# Tuning a nanobody against an Rrf2 family regulator

A surface that mixes hydrophobic and charged side chains poses a chemical problem: a binder must cover the nonpolar groups without stripping water from charges it cannot pair. The target here, an Rrf2 family transcriptional regulator from Cytophagales, offers such a site, built mostly from helices.

Target sequence: MISKTCGYAIRAIVLLNEHPGEKLGVVQIAEQLGIPQHFLSKVLKDLAKHQLISSVKGPHGGYFSNQTTPNASLIDIIHVIDGLGVLNKCFLGKDRCSQTNPCPLHNEFEKSRQYLFEVFRNRTISQLNLSDAHNLI

Starting nanobody: QLQLVESGGGLVQAGGSMRLSCAASGTILYYITGWHRQAPGKQRELVAKIFNRIIEYDDSVKGRFTISRDNTKNTVYLQMNSLKVEDTAVYYCAADFVLREDVTYWGQGTQVTVSS

Structure prediction before any mutation:
């Protein structure tokens, strides 16, 4: 459902939230999390672009938590990294499930997708610790 | 079926401000909500959209317009400041269902006219 890249994003933002007031570079974050540095660079830029974290350019620049970070929800991260389309994909692998072209099981799984959406919407970054976030990949 | 009703449009002088509201008939929790506009002779275009903490603006309105929503009142707002004549259009509220593709609801639109 959600990508491995999204799992990396969640772990990165949880790490930053546990270090308030600190700017961390891509190398530092990658080392602490055991994540490929090149994937992490894209992730951090996307999170910062949507103001879920902050960044400062320059020789002592880096990424850091901001006032939004602890209250951001998992659905915000999924939205930025994977897009919300992962929540409406057809169970049978059809490219599109719509009101006019629903797959046979789409309506039967709608409650399950709704429950999953509520789980992601209601879980904030501040409610996670790095141990919990490690299990998301 | 989600029904959307816009309000707050009208006539305003350039440089002025106006606030649009869009009241939904039910919960908007599962919807990307936003505003589109259509000027005379032009195609409908996105102005702003909001879902949870993620907001997107068209470049022509950044810094001047602010979208917000109140999930407890099921209402979406568009605060428009520093209005220009080119902002003249019919403004439509839209809601895109996130749990099913191709489910989009539209309001009837409200006219915004900016005079010089």
């Amino acid at each position: 459902m959600i990508s491995k890249t999204c799992g990396y994003a969640i772990r990165a933002i949880v790490l930053l939230n546990e270090h308030p007031g600190e700017k961390l570079g891509v190398v530092q974050i990658a080392e602490q999390l055991g994540i490929p540095q090149h994937f992490l660079s894209k992730v951090l830029k996307d999170l910062a672009k949507h103001q879920l974290i902050s960044s400062v350019k320059g020789p002592h620049g880096g990424y850091f938590s901001n006032q939004t970070t602890p209250n951001a929800s998992l659905i915000d991260i999924i939205h930025v990294i994977d897009g919300l389309g992962v929540l409406n994909k057809c169970f049978l692998g059809k490219d599109r499930c719509s009101q006019t072209n629903p797959c046979p099981l789409h309506n039967e799984f709608e409650k399950s997708r709704q429950y999953l959406f509520e789980v992601f919407r209601n879980r904030t970054i501040s409610q996670l610790n790095l141990s919990d976030a490690h299990n998301l990949i | 079926q989600l029904q959307l009703v816009e309000s707050g449009g009208g006539l305003v002088q350039a440089g002025g401000s106006m606030r649009l509201s869009c009241a939904a008939s039910g919960t908007i929790l599962y919807y990307i909500t936003g505003w589109h506009r259509q000027a005379p002779g032009k195609q409908r275009e996105l102005v702003a959209k909001i879902f949870n903490r993620i907001i997107e603006y068209d470049d022509s309105v950044k810094g001047r317009f602010t979208i917000s929503r109140d999930n407890t009142k099921n209402t979406v707002y568009l605060q428009m400041n520093s209005l220009k004549v080119e902002d003249t259009a019919v403004y439509y509220c839209a809601a895109d269902f996130v749990l099913r593709e191709d489910v989009t609801y539209w309001g009837q639109g409200t006219q915004v006219t900016v005079s010089s």

All structures and outcomes are computed by modelling and comparing complexes, and none is measured. Each round mutates the parent sequence, meaning the best binder so far.

## Round 1: L99H

With L99H, binding is expected to decrease relative to the parent sequence. Leu99, in the binder's CDR3 loop, lies against target Leu87, Arg113 and Gln114. Histidine keeps Gln114 and reaches Phe117 but loses the other two, while binder Arg100 loses its salt bridge to target Glu110. A polar ring seems a poor substitute for leucine here.

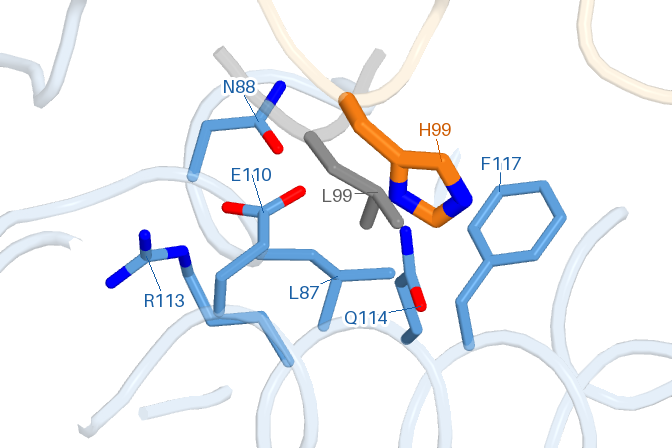
L99H, with the old side chain in gray, the new in orange, and target residues including Leu87, Gln114 and Phe117 in blue. Each close-up shows one of several predicted models, with close polar atoms joined by dashes; a bond that most other predictions lack is treated as absent in the text.

## Round 2: Y30F+N52Y

The binder carrying Y30F+N52Y is predicted to underperform the parent sequence by a wide margin. In CDR1, removing the Tyr30 hydroxyl eliminates hydrogen bonds to target Gln114 and Glu118. In CDR2, Tyr52 trades asparagine's hydrogen bonds to target Ser73 and Asp76 for contact with Ile75, Phe117 and Arg121. Either loss could be responsible.

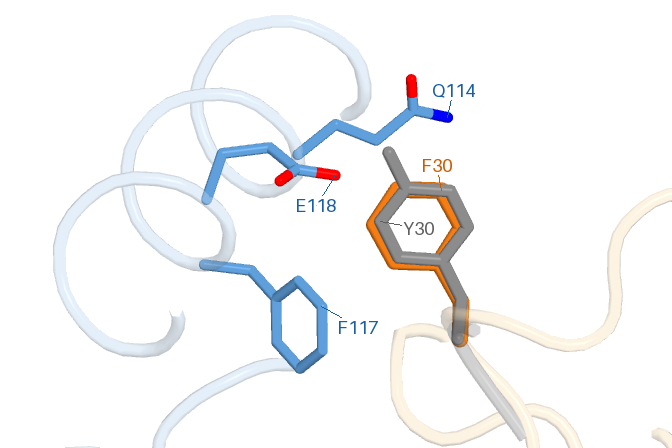
Y30F beside target Gln114, Phe117 and Glu118.

## Round 3: R53H

Modelled binding by the R53H variant surpasses that of the parent sequence. In CDR2, Arg53 forms a salt bridge with target Asp76 and a hydrogen bond to the Asn71 backbone. Histidine instead rests against target Thr68 and hydrogen-bonds to Asp76, preserving the binder's backbone bond to that residue. The salt bridge appears dispensable, and R53H is carried forward.

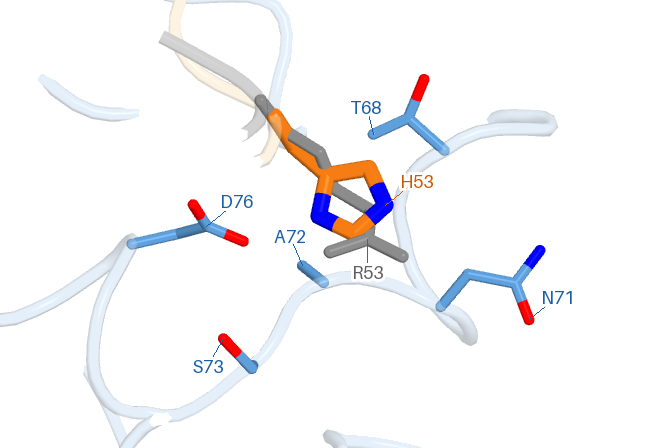
R53H near target Thr68, Asn71 and Asp76.

## Round 4: F51T+I54K

F51T+I54K modifies CDR2, and predicted affinity falls sharply. In the parent sequence, Phe51 contacts target His79, Leu84 and Phe117, while Ile54 nestles among target His50, Leu52, Asp76, His79 and Val80. The variant cannot be placed reliably, so its contacts are unknown. Polar replacements probably suit this largely hydrophobic patch poorly, though their effects cannot be separated.

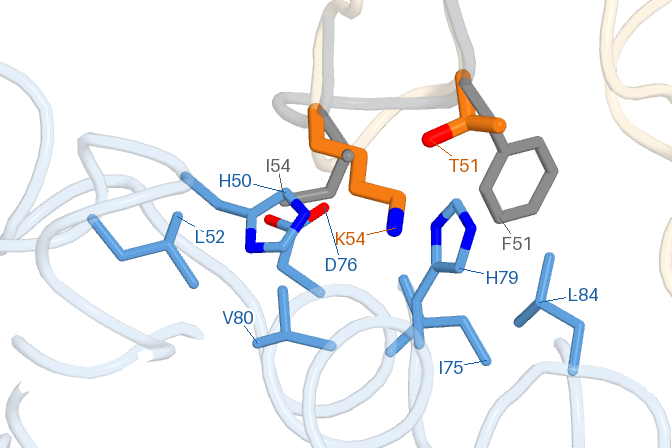
F51T+I54K laid onto the parent's pose, near target His50, His79, Val80 and Leu84.

## Round 5: H53L

If the binder is given H53L, it is expected to bind about as well as before. Leucine loses the side-chain hydrogen bond to target Asp76 and touches Ala72 instead of Thr68, but the backbone bond to Asp76 survives. The side-chain bond therefore seems inessential. His53 stays in the parent sequence.

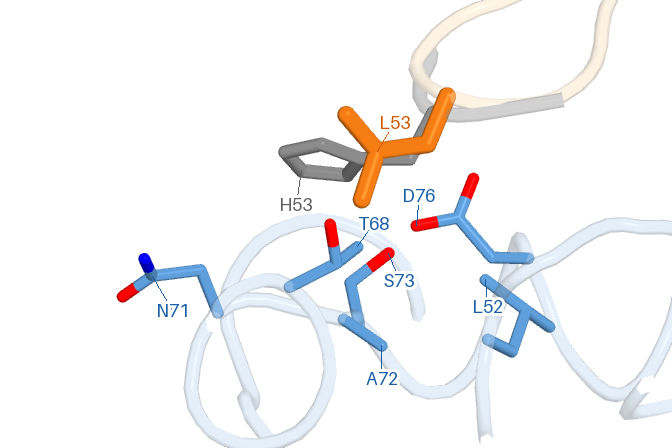
H53L beside target Thr68, Ala72 and Asp76.

## Round 6: N52D+F97H

Once N52D+F97H is introduced, binding is expected to increase. Binder Asp52 gives up asparagine's hydrogen bonds to target Ser73 and Asp76 and forms a salt bridge with Arg121. That pairing may outweigh two new like-charge approaches: binder Asp52 to target Asp76, and binder framework Arg69 to target Arg121. The backbone of binder Leu29 also gains a hydrogen bond to Arg121.

CDR3 position 97 makes no lasting target contact as either residue, but an indirect contribution cannot be excluded. Both mutations are carried forward.

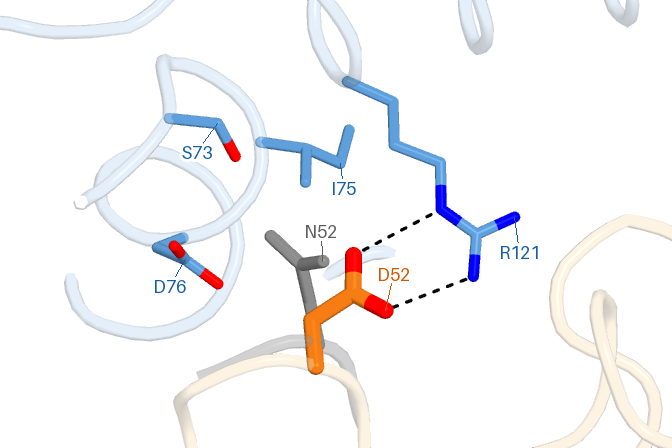
N52D among target Ser73, Ile75, Asp76 and Arg121.

## Round 7: H53Q+E56L

The binder carrying H53Q+E56L is predicted to underperform the parent sequence. Gln53 still touches target Thr68 and Asp76 but lacks histidine's side-chain hydrogen bond. Further along CDR2, Glu56 only grazes target His50, and leucine finds no stable partner. Target Arg121 also loses its bonds to binder Asp52 and Leu29, a plausible cost that cannot be assigned to either mutation.

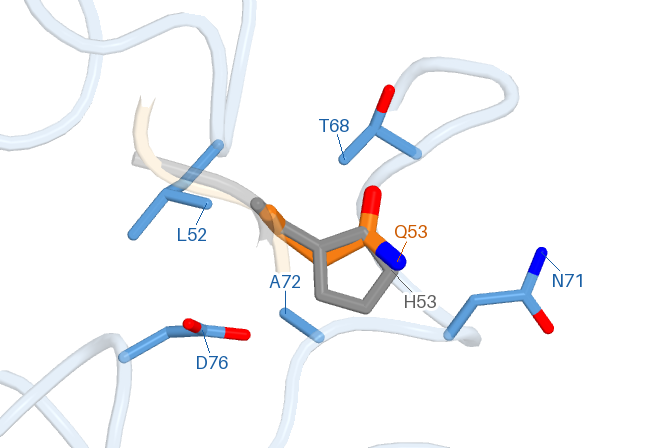
H53Q near target Thr68 and Asp76.

## Round 8: H53F

Computed binding by the H53F variant trails that of the parent sequence. The larger ring spreads over target Thr68, Asn71, Ala72 and Asp76, but both hydrogen bonds to Asp76 disappear, as does the salt bridge from binder Asp52 to target Arg121. Since leucine was tolerated in an earlier parent, the likelier problem is bulk that shifts the loop, rather than hydrophobicity.

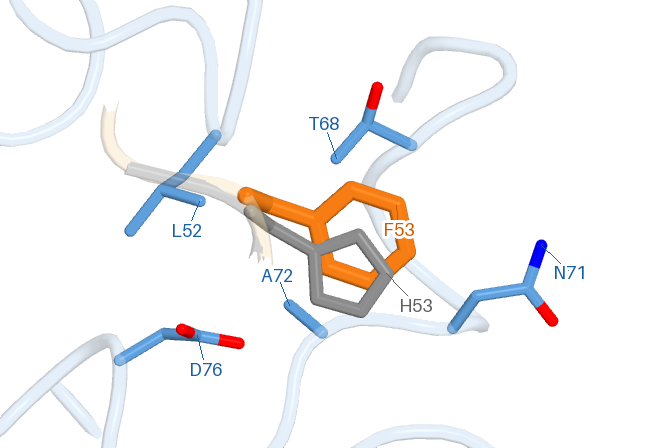
H53F beside target Thr68, Asn71, Ala72 and Asp76.

## Round 9: L29F

L29F modifies CDR1, and predicted affinity holds steady. Both residues hydrogen-bond to target Arg121 through the binder's backbone, which may explain why the swap matters little. Leu29 is retained.

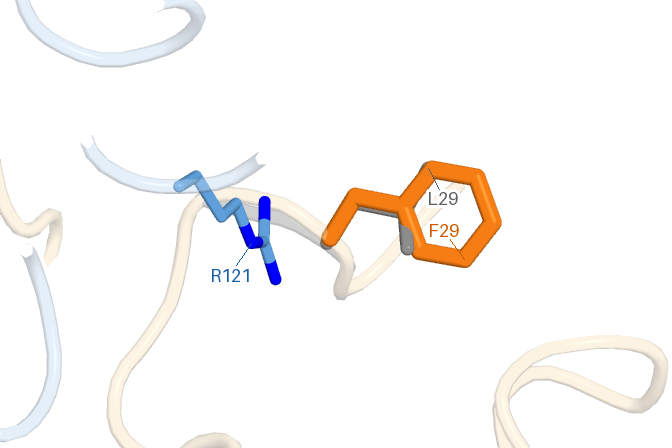
L29F next to target Arg121.

## Round 10: L99S

Given L99S, the binder is expected to bind less well. In the current parent, Leu99 lies against target Gln114 and Phe117. Serine loses both contacts, and its new backbone hydrogen bond to target Asn88 apparently fails to repay the lost packing.

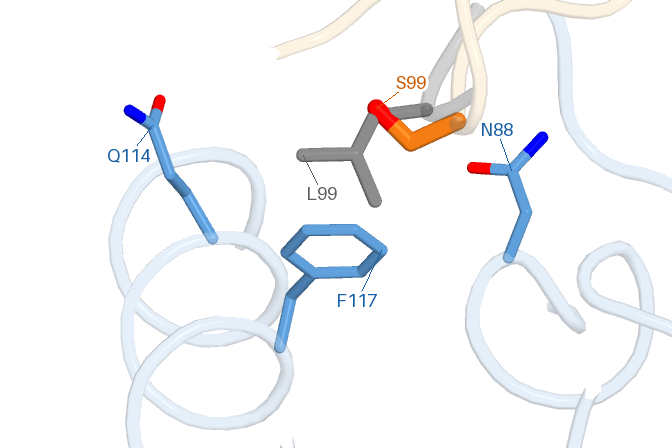
L99S near target Asn88, Gln114 and Phe117.

## Round 11: L99W+R100K

With L99W+R100K, binding is expected to decrease. Binder Trp99 spans target Leu87, Glu110, Arg113, Gln114 and Phe117 and hydrogen-bonds to Glu110. Binder Lys100 preserves the salt bridge to target Glu110 but loses contact with target Gln99, and binder Leu29 loses its bond to target Arg121. These mixed changes do not clearly explain the result, but broader contact is evidently no guarantee of improvement.

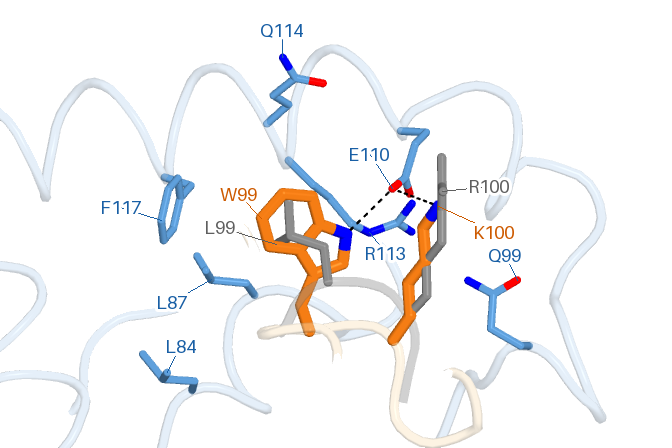
L99W+R100K among target Leu87, Gln99, Glu110, Gln114 and Phe117.

## Round 12: I32L

The binder carrying I32L is predicted to match the parent sequence. In CDR1, Ile32 touches target Leu84, whereas leucine merely brushes target His79. This particular Leu84 contact seems to contribute little. Ile32 is retained.

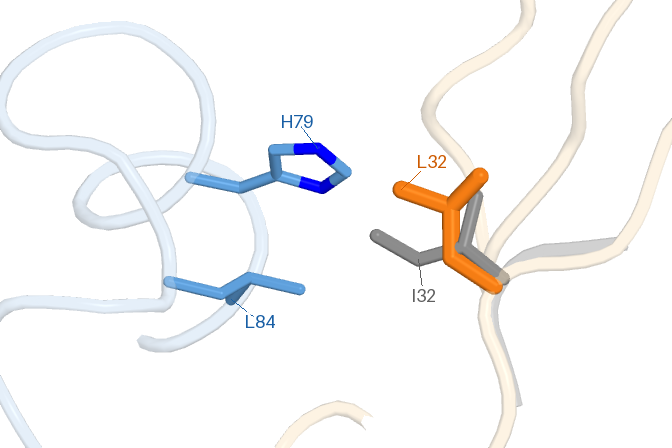
I32L beside target His79 and Leu84.

## Round 13: F51L

Modelled binding by the F51L variant surpasses that of the parent sequence. Binder Phe51 contacts target His79, Leu84, Phe117 and Arg121. Leucine keeps only His79, and binder Ile32 also loses touch with target Leu84. The contacts do not explain the gain, although a smaller side chain might relieve crowding. F51L is carried forward.

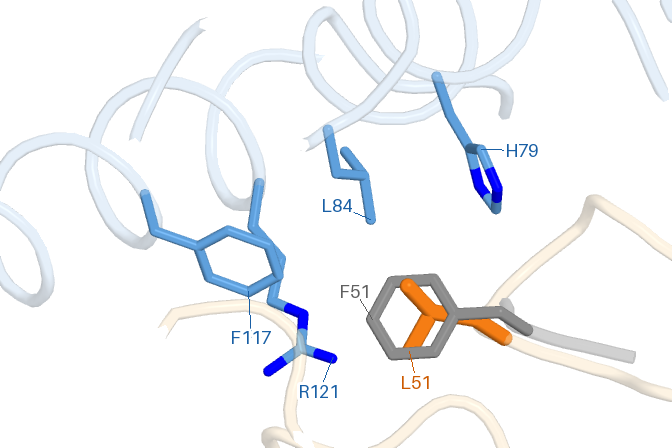
F51L among target His79, Leu84, Phe117 and Arg121.

## Round 14: V103E

V103E modifies CDR3, and predicted affinity stays about level. Neither residue makes a persistent target contact, so the added charge probably remains in water. Binder Leu99 gains contact with target Arg113 without evident benefit, and Val103 is retained.

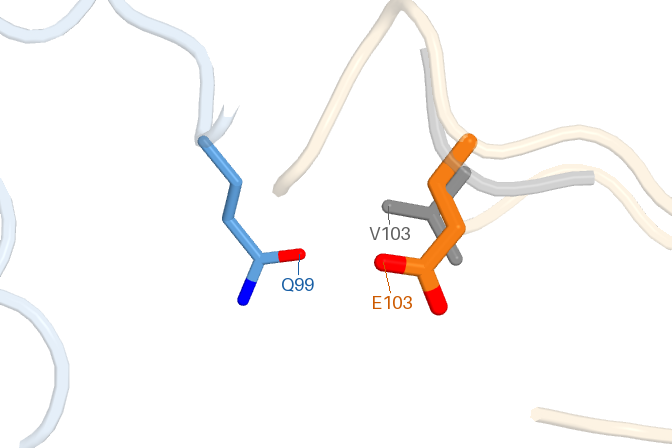
V103E with target Gln99.

## Round 15: I54N

If the binder is given I54N, it is expected to bind far more weakly. Asparagine hydrogen-bonds to target His50 and His79 but abandons isoleucine's contacts with target Leu52, Asp76 and Val80. The new polar bonds apparently cannot replace hydrophobic burial, a reading consistent with round 4, which placed lysine here.

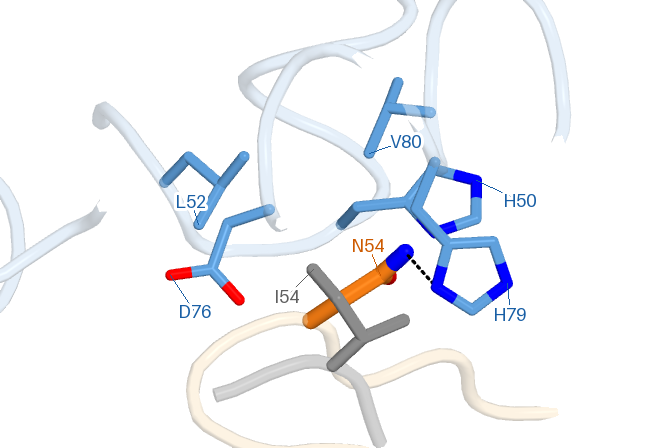
I54N among target His50, Leu52, Asp76, His79 and Val80.

## What this target wants from a binder

The best design carries F51L+N52D+R53H+F97H. It is predicted to bind far better than the start, and its interface is modelled with confidence.

Final sequence: QLQLVESGGGLVQAGGSMRLSCAASGTILYYITGWHRQAPGKQRELVAKILDHIIEYDDSVKGRFTISRDNTKNTVYLQMNSLKVEDTAVYYCAADHVLREDVTYWGQGTQVTVSS

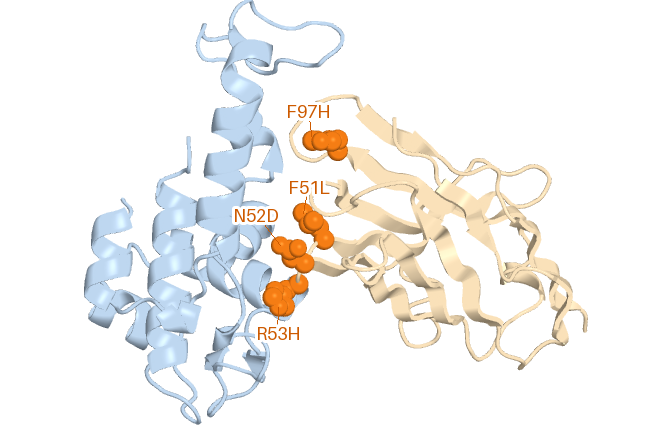
The final complex, with the target in pale blue, the binder in pale orange, and side chains that differ from the start as orange spheres.

In the binder's CDR2, the predictions favor hydrophobic Ile54 against target Leu52 and Val80, and leucine over phenylalanine at position 51. They favor a medium-sized residue at binder position 53, histidine or leucine, whose backbone bonds to target Asp76. Binder Asp52 supplies an acidic partner for target Arg121, although its benefit is seen only together with F97H.

Elsewhere, the favored binder keeps Tyr30 hydrogen-bonded to target Gln114 and Glu118, aliphatic Val98 and Leu99 against target Phe117, and basic Arg100 paired with target Glu110. Binder positions 29, 32 and 103 tolerate the mutations tried.

The predictions disfavor polar residues at binder positions 54 and 99, phenylalanine at 53, and the combinations Y30F+N52Y, H53Q+E56L and L99W+R100K. At this site, a side chain's fit appears to matter more than how many neighbors it touches.